Scientist: Which surface of this gammaproteobacterial thioesterase does the nanobody cover?

The target sequence is: MPIQVQSEDVDRLGHANNVVYVRWLEDISWAHIESLGMTWEKHEATGKAMAITRTEIDYLAAANSGEHLLLGTWLVDFDGRFRSGRRFQLVRPDDSKTLVRAHSTHACIDLKTQRPSRVPKEYAELLGGAVHNTPAT

The starting nanobody is: QVQLQESGGGLVQAGGSLRLSCAASGNTSAFKDMGWYRQAPGKEREFVAAILGGGDTYYADSVKGRFTISRDNAKNTVYLQMNSLKPEDTAVYYCASFNIFYWGQGTQVTVSS

Computed backbone of the complex, before any changes:
């Protein structure tokens, strides 16, 4: 996901606010899931969604106003029924610097009860096919 | 649905060269901002190179001057020319679209000393 750092994204020091990075991680996660065919309308129809249960963010360098960034994301695991893992890398291409590395975990919830729920079969197939296996040693 | 197919990986001696290819099919809007990532065994996946719709190219510091990303819009194909290969370049190389966040299955590159 290409990102342009806006003036409203930065604090008085000229650095992107830490909450802005979290927003970008959420934006790319939704965009990725939608690209797999898991649209908001389908989430409403099933009454189920993948909810974030944990986010771990390493802030390695600051982003500044006006900078061009590239954010990448990929699924690293999926248990076939309840939980998935996702990783992120945010780079500033102009100086080739990694600004952020992050990891998030998700669990399927029933939107009506707010309780853990099994991922619908169609979504399980889409998520399972999108998982990137770690290269064998 | 978009499909990305990597090819051109293999075994090469240190100092050698390989050219990776990534053919895209399906929605042409997904072929604007493209790139390569790699993942070595036991390591985190890392950015390698990008080529944007405007033609701008970007490289990770570890590959600058050795790798060249290019594309052929008529064939919907992105290339990674890898020169002066080192054992540290050994990884699975993944083609990616930054527009739809879709990934290929990867191609193995092994650089022997």
């Amino acid at each position: 996901m290409p990102i342009q750092v806006q003036s409203e994204d930065v604090d008085r020091l000229g650095h992107a606010n830490n909450v802005v990075y979290v927003r970008w991680l959420e934006d790319i996660s939704w965009a990725h899931i939608e690209s797999l065919g898991m649209t908001w309308e389908k989430h409403e129809a099933t009454g189920k969604a993948m909810a974030i249960t944990r986010t771990e963010i390493d802030y390695l360098a600051a982003a500044n106003s006006g900078e061009h960034l590239l954010l990448g994301t990929w699924l690293v695991d999926f248990d076939g029924r309840f939980r998935s893992g996702r990783r992120f890398q945010l780079v500033r291409p102009d100086d080739s610097k990694t600004l952020v590395r992050a990891h998030s975990t998700h669990a399927c919830i029933d939107l009506k009860t707010q309780r853990p729920s099994r991922v619908p079969k169609e979504y399980a197939e889409l998520l399972g096919g999108a998982v990137h296996n770690t290269p064998a040693t | 649905q978009v499909q990305l197919q990597e090819s051109g990986g293999g075994l090469v001696q240190a100092g050698g060269s390989l050219r990776l290819s990534c053919a895209a099919s399906g929605n042409t809007s997904a072929f604007k901002d493209m790139g390569w990532y790699r993942q070595a065994p036991g390591k985190e996946r890392e950015f390698v190179a990008a080529i944007l719709g405007g033609g701008d190219t970007y490289y990770a510091d570890s590959v600058k001057g050795r790798f060249t990303i290019s594309r052929d819009n008529a064939k919907n194909t992105v290339y990674l020319q890898m020169n002066s290969l080192k054992p540290e370049d050994t990884a699975v190389y993944y083609c990616a679209s930054f527009n739809i966040f879709y990934w290929g299955q990867g191609t193995q590159v092994t650089v022997s000393s």

Colleague: It covers strands bearing the target's Met1, Pro2, Leu70 and Trp74, a helix including Ile28 through Ser35, and loops around Pro93 and His132. Numbering is sequential along each chain, with no antibody scheme. Every structure and outcome here comes from computation, and none is measured.

Scientist: The first step is Y58E, in CDR2. What happens?

Colleague: Predicted affinity falls sharply. The binder's Tyr58 rests against the target's Pro93, and with glutamate no reliable pose emerges. Aromatic rings stack well on proline, and a flexible, charged side chain is probably a poor substitute.

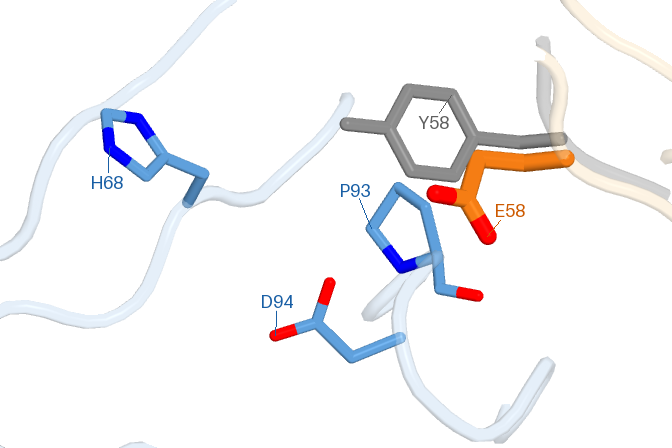
Y58E beside the target's His68, Pro93 and Asp94, with the old side chain gray, the new one orange and target residues blue. Only one of the repeated predictions is pictured each time, with dashes for its possible hydrogen bonds; the text counts only contacts that most of the models share.

Scientist: What about A50L, also in CDR2?

Colleague: Predicted binding is much weaker. The binder's Ala50 just grazes the target's Leu70, and the leucine variant cannot be placed with confidence. Although the neighbor is hydrophobic, there may be no room for a larger side chain.

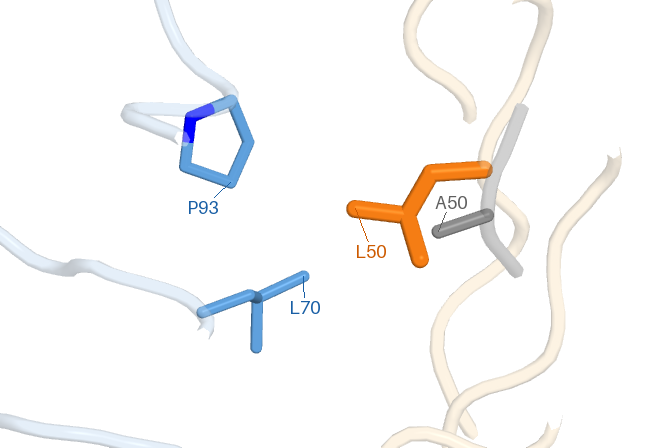
A50L near the target's Leu70 and Pro93.

Scientist: And D33I+F98V, in CDR1 and CDR3?

Colleague: The pair is predicted to weaken binding, and the pose becomes uncertain. The binder's Asp33 and Phe98 originally touch the target's Pro2, with Phe98 also meeting Leu70 and hydrogen bonding to Met1, backbone to backbone. Packing there may suffer, but neither change is isolated.

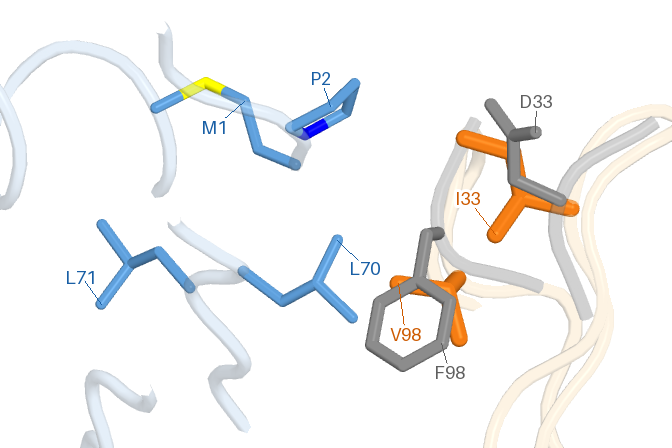
D33I+F98V with the target's Met1, Pro2, Leu70 and Leu71.

Scientist: How does F98R+F101S fare, both in CDR3?

Colleague: It is predicted to diminish binding greatly. Besides Phe98, the binder gives up Phe101, which nestles among the target's Met1, Ile28, Ala31 and His32. No dependable pose remains, plausibly because charged and small polar side chains cover these largely nonpolar patches poorly.

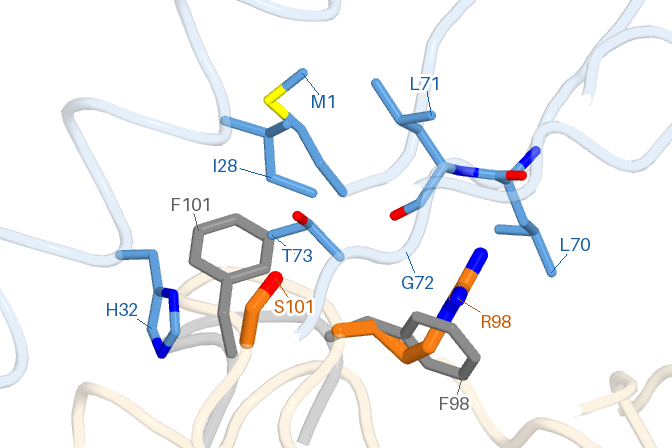
F98R+F101S among target residues including Met1, Ile28, His32 and Leu70.

Scientist: What does T57I do in CDR2?

Colleague: Predicted affinity holds about level. Neither threonine nor isoleucine keeps a contact with the target. A hydrogen bond appears between the binder's Asp61 and the target's Ser96, but the starting design remains the incumbent, the best so far.

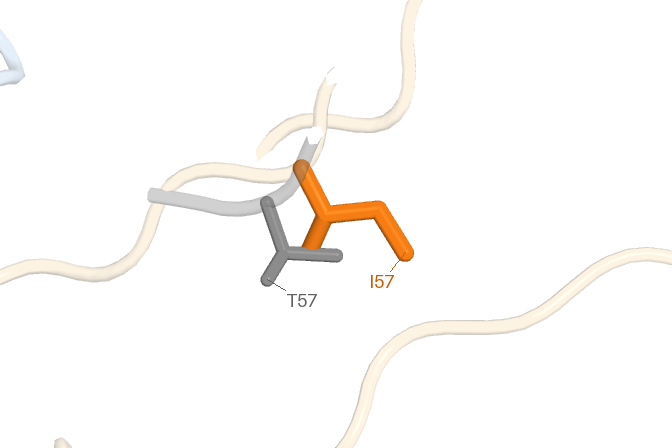
T57I, with no target residue close enough to draw.

Scientist: Next is A50K+I100N, spanning CDR2 and CDR3.

Colleague: Predicted binding is far weaker, with no trustworthy pose. In the incumbent, Ala50 lies by the target's Leu70, and the backbone of Ile100 hydrogen bonds to the target's Ser35. Lysine could crowd position 50 as leucine may have, though asparagine's share is unknown.

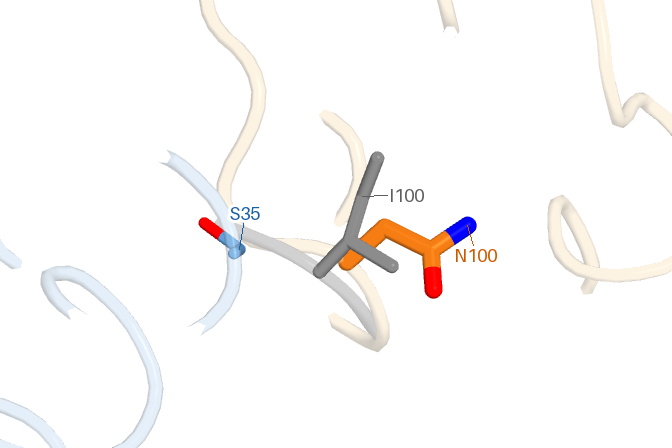
I100N, laid onto the earlier design's pose, beside the target's Ser35.

Scientist: What comes of D33E+Y58E?

Colleague: Predicted affinity falls steeply. The original residues meet the target's Pro2 and Pro93 respectively, and the variant has no convincing placement. Y58E alone is similarly damaging, so this says little about glutamate at 33.

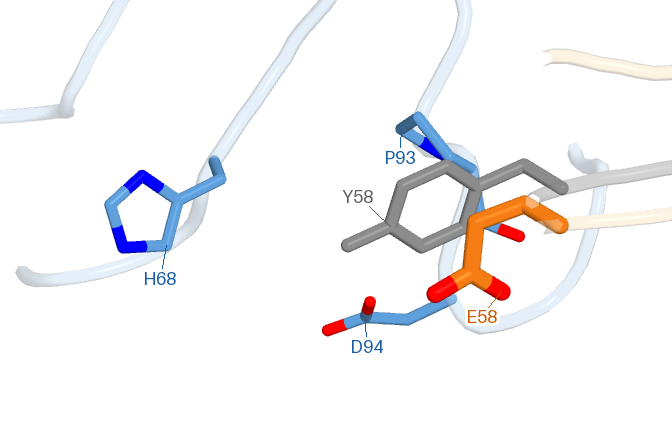
Y58E with the target's His68, Pro93 and Asp94.

Scientist: And two glycines, D33G+Y59G, in CDR1 and CDR2?

Colleague: Predicted binding is essentially unchanged. The binder loses position 33's contact with the target's Pro2 and the hydrogen bond to Ser35, while its Glu44 gains packing against the target's Arg87. Gly59 keeps tyrosine's hydrogen bond to the target's Ser96, since that bond uses the binder's backbone.

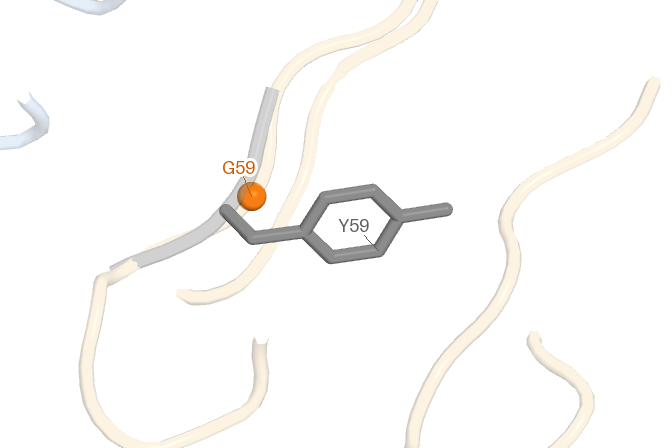
Y59G, with no target residue near enough to show.

Scientist: How about Y58F?

Colleague: There is little change in predicted affinity. Phenylalanine lies against the target's Pro93 just as tyrosine does. Taken with the glutamate result, this suggests that the ring matters and the hydroxyl is dispensable.

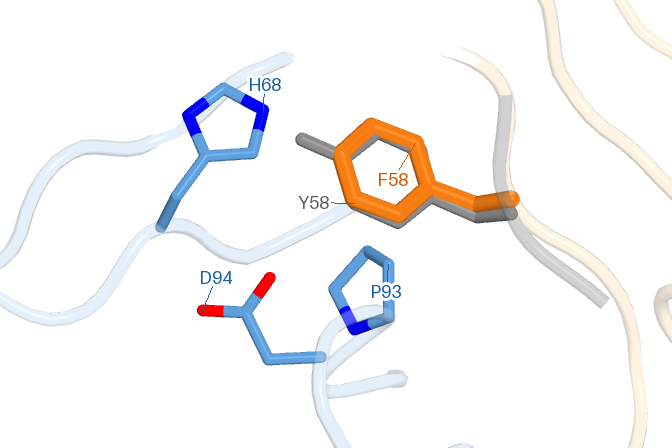
Y58F near the target's His68, Pro93 and Asp94.

Scientist: What follows from Y59I+F98V?

Colleague: Predicted binding is comparable to the incumbent's. The binder's Ile59 retains the backbone hydrogen bond to the target's Ser96, and its Asp61 adds another. Val98 still bonds to the backbone of the target's Met1 but gives up the packing against Pro2 and Leu70. Since valine is tolerated here, the setback with D33I+F98V may stem from the isoleucine or from that combination, though Y59I could also be compensating.

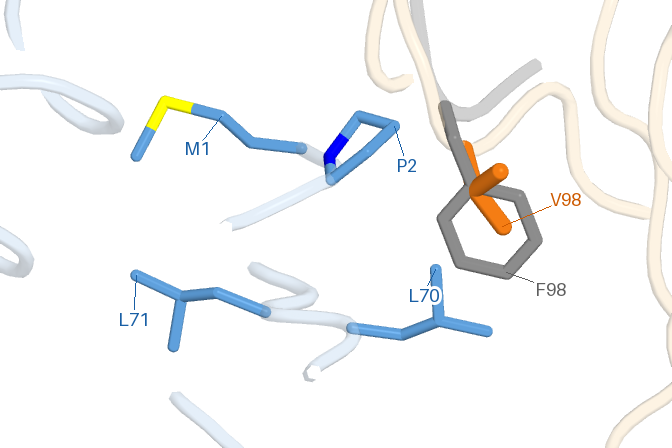
F98V beside the target's Met1, Pro2, Leu70 and Leu71.

Scientist: What if the step is D33T+Y58F?

Colleague: Predicted binding stays about the same. Phe58 holds the contact with the target's Pro93, while Thr33 only brushes Pro2 and Leu70, so aspartate's packing seems expendable. Elsewhere, the binder's Glu44 gains a salt bridge to the target's Arg101, and its Trp103 loses packing against the target's Thr73.

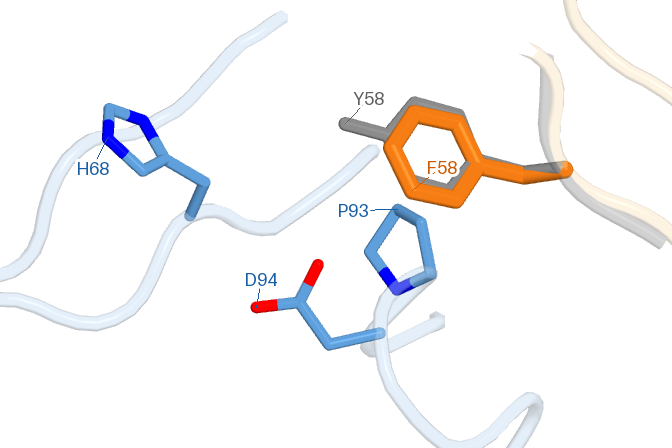
Y58F alongside the target's His68, Pro93 and Asp94.

Scientist: And L52N+I100L, in CDR2 and CDR3?

Colleague: Predicted affinity hardly moves. The binder's Leu52 skims the target's His68 and Leu70, whereas asparagine makes no lasting contact. Leu100 loses the backbone hydrogen bond to the target's Ser35 and only grazes it, but the binder's Tyr102 picks up a bond to that serine's backbone, which may offset the loss.

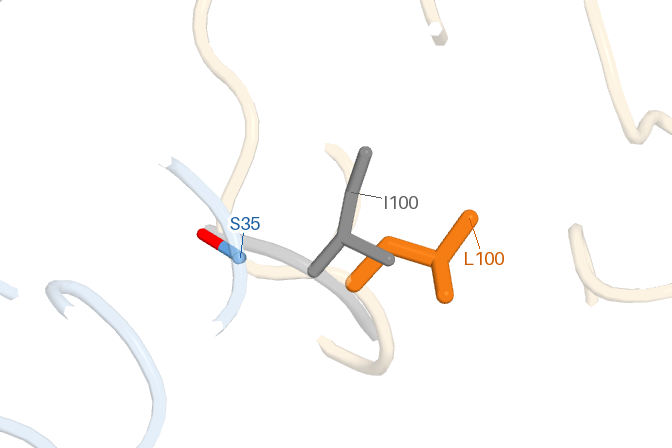
I100L next to the target's Ser35.

Scientist: What does F101L do in CDR3?

Colleague: It is predicted to strengthen binding, and this variant becomes the incumbent. Leucine sits among the same target residues as phenylalanine: Met1, Ile28, Ala31 and His32. The binder's Glu44 also gains a salt bridge to the target's Arg101, but that bridge appears with D33T+Y58F without a net benefit. The likelier reading is that a smaller, branched side chain fits better against the helix while keeping the contact hydrophobic.

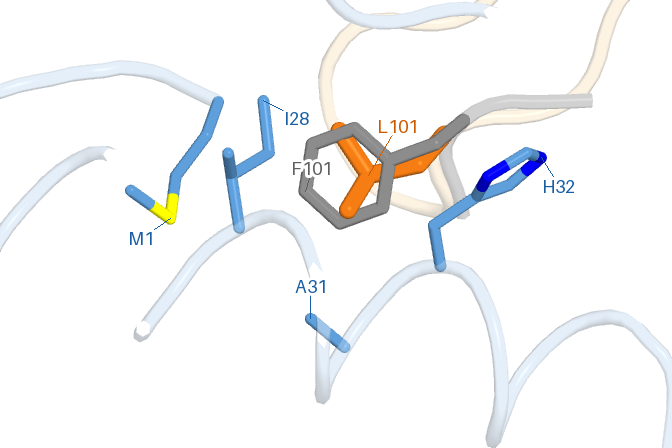
F101L among the target's Met1, Ile28, Ala31 and His32.

Scientist: On that background, how does Y59N fare?

Colleague: Predicted affinity rises, so the incumbent now carries Y59N+F101L. Asparagine makes the same backbone hydrogen bond to the target's Ser96 as tyrosine, glycine and isoleucine do, so the contacts don't explain the gain. An effect on the local backbone shape is possible, but that is conjecture.

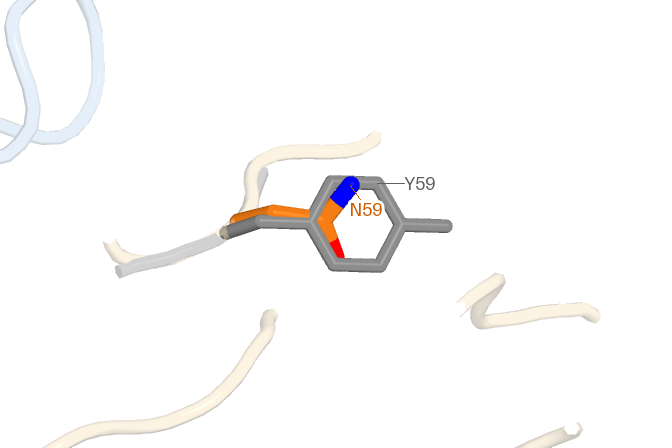
Y59N, with no target residue within drawing range.

Scientist: What about F31L+I100T, in CDR1 and CDR3?

Colleague: Together they are predicted to boost binding, and both join Y59N and F101L in the incumbent. The binder's position 31 has no consistent contact with the target as either phenylalanine or leucine. Position 100 by now only brushes the target's Ser35, and threonine does the same. The contacts offer no explanation, and neither change can take the credit alone.

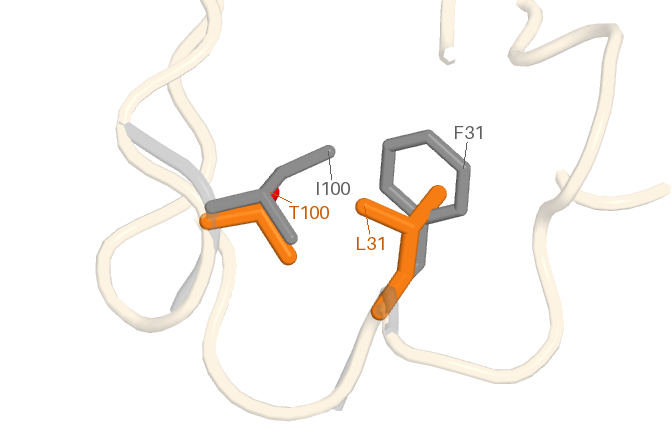
F31L+I100T, with no target residue close enough to appear.

Scientist: Next is L101Q. What happens?

Colleague: Predicted binding is weaker, and the incumbent keeps leucine. Glutamine still meets the target's Ile28, Ala31 and His32 and adds a backbone hydrogen bond to Ser35, but it loses the contact with Met1. The binder's Glu44 also stops packing against the target's Arg87. A polar amide probably pays a price for leaving water to enter this largely nonpolar site, and the new bond does not seem to repay it.

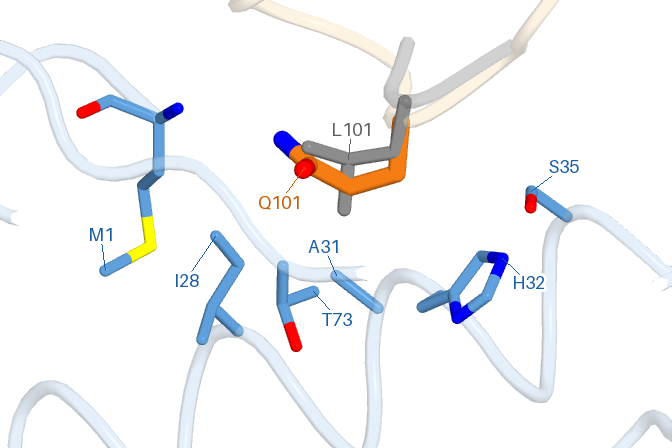
L101Q with target residues including Met1, Ile28, Ala31, His32 and Ser35.

Scientist: And F98Y?

Colleague: Predicted affinity is about even, so the incumbent stands. Tyrosine reproduces phenylalanine's backbone hydrogen bond with the target's Met1 and its packing against Pro2 and Leu70. The added hydroxyl appears to be accommodated without contributing anything.

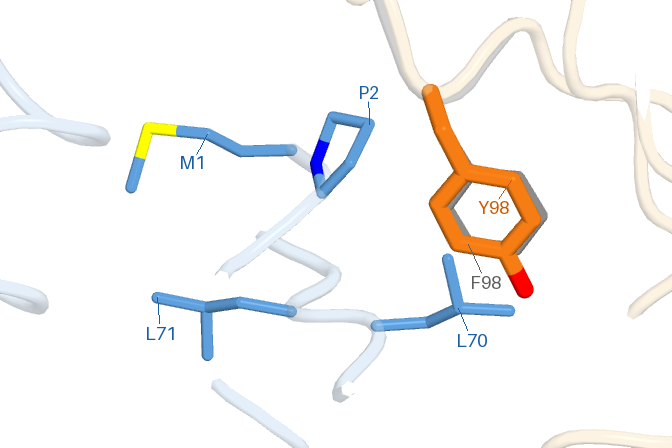
F98Y near the target's Met1, Pro2, Leu70 and Leu71.

Scientist: What comes of L101F, which restores the starting residue there?

Colleague: It is predicted to diminish binding greatly. Phenylalanine touches the target's Met1, Ile28, Ala31 and His32 just as leucine does, while elsewhere the binder's Lys64 loses a hydrogen bond to the target's Ser96. Perhaps the bulkier ring shifts how the nanobody sits, though the local contacts don't account for so large a drop. The predictions prefer leucine in both backgrounds.

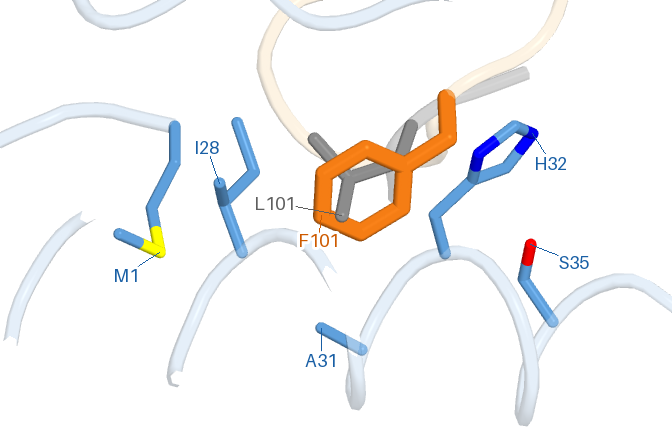
L101F beside the target's Met1, Ile28, Ala31, His32 and Ser35.

Scientist: Which design comes out best overall?

Colleague: It is the incumbent carrying F31L+Y59N+I100T+F101L. Its predicted binding is far stronger than the starting design's, and its interface is modelled with confidence.

Its sequence is: QVQLQESGGGLVQAGGSLRLSCAASGNTSALKDMGWYRQAPGKEREFVAAILGGGDTYNADSVKGRFTISRDNAKNTVYLQMNSLKPEDTAVYYCASFNTLYWGQGTQVTVSS

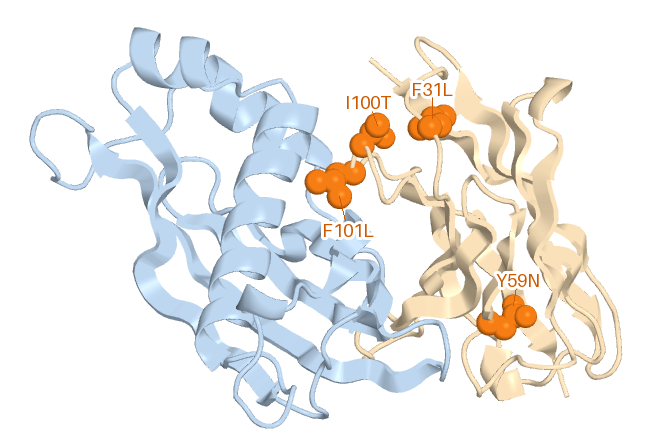
The whole final complex, with the target pale blue, the binder pale orange and the side chains that differ from the start as orange spheres.

Scientist: So what does this target want from a binder?

Colleague: The predictions favor nonpolar side chains of suitable size at a few sites. At the binder's position 101, against the target's Met1, Ile28, Ala31 and His32, they prefer leucine to both the larger phenylalanine and the polar glutamine. At 58 they favor an aromatic ring, tyrosine or phenylalanine, on the target's Pro93. Position 98 bonds through its backbone to the target's Met1, and either ring there covers Pro2 and Leu70, while valine is tolerated in only one of its two pairings.

The framework supplies much of the remaining interface, though no step tests it. The binder's Glu44 forms salt bridges with the target's Arg87 and Arg101, its Arg45 and Trp103 lie against the target's Trp74 and His132, and its Phe47 meets the target's Gln89 and Val91. The predictions also favor asparagine at the binder's 59, and Leu31 together with Thr100, for reasons the contacts leave open.

They argue against glutamate at 58 and against replacing the small Ala50 with leucine. The pairs A50K+I100N, F98R+F101S and D33I+F98V are also disfavored, although the blame within each pair is unresolved.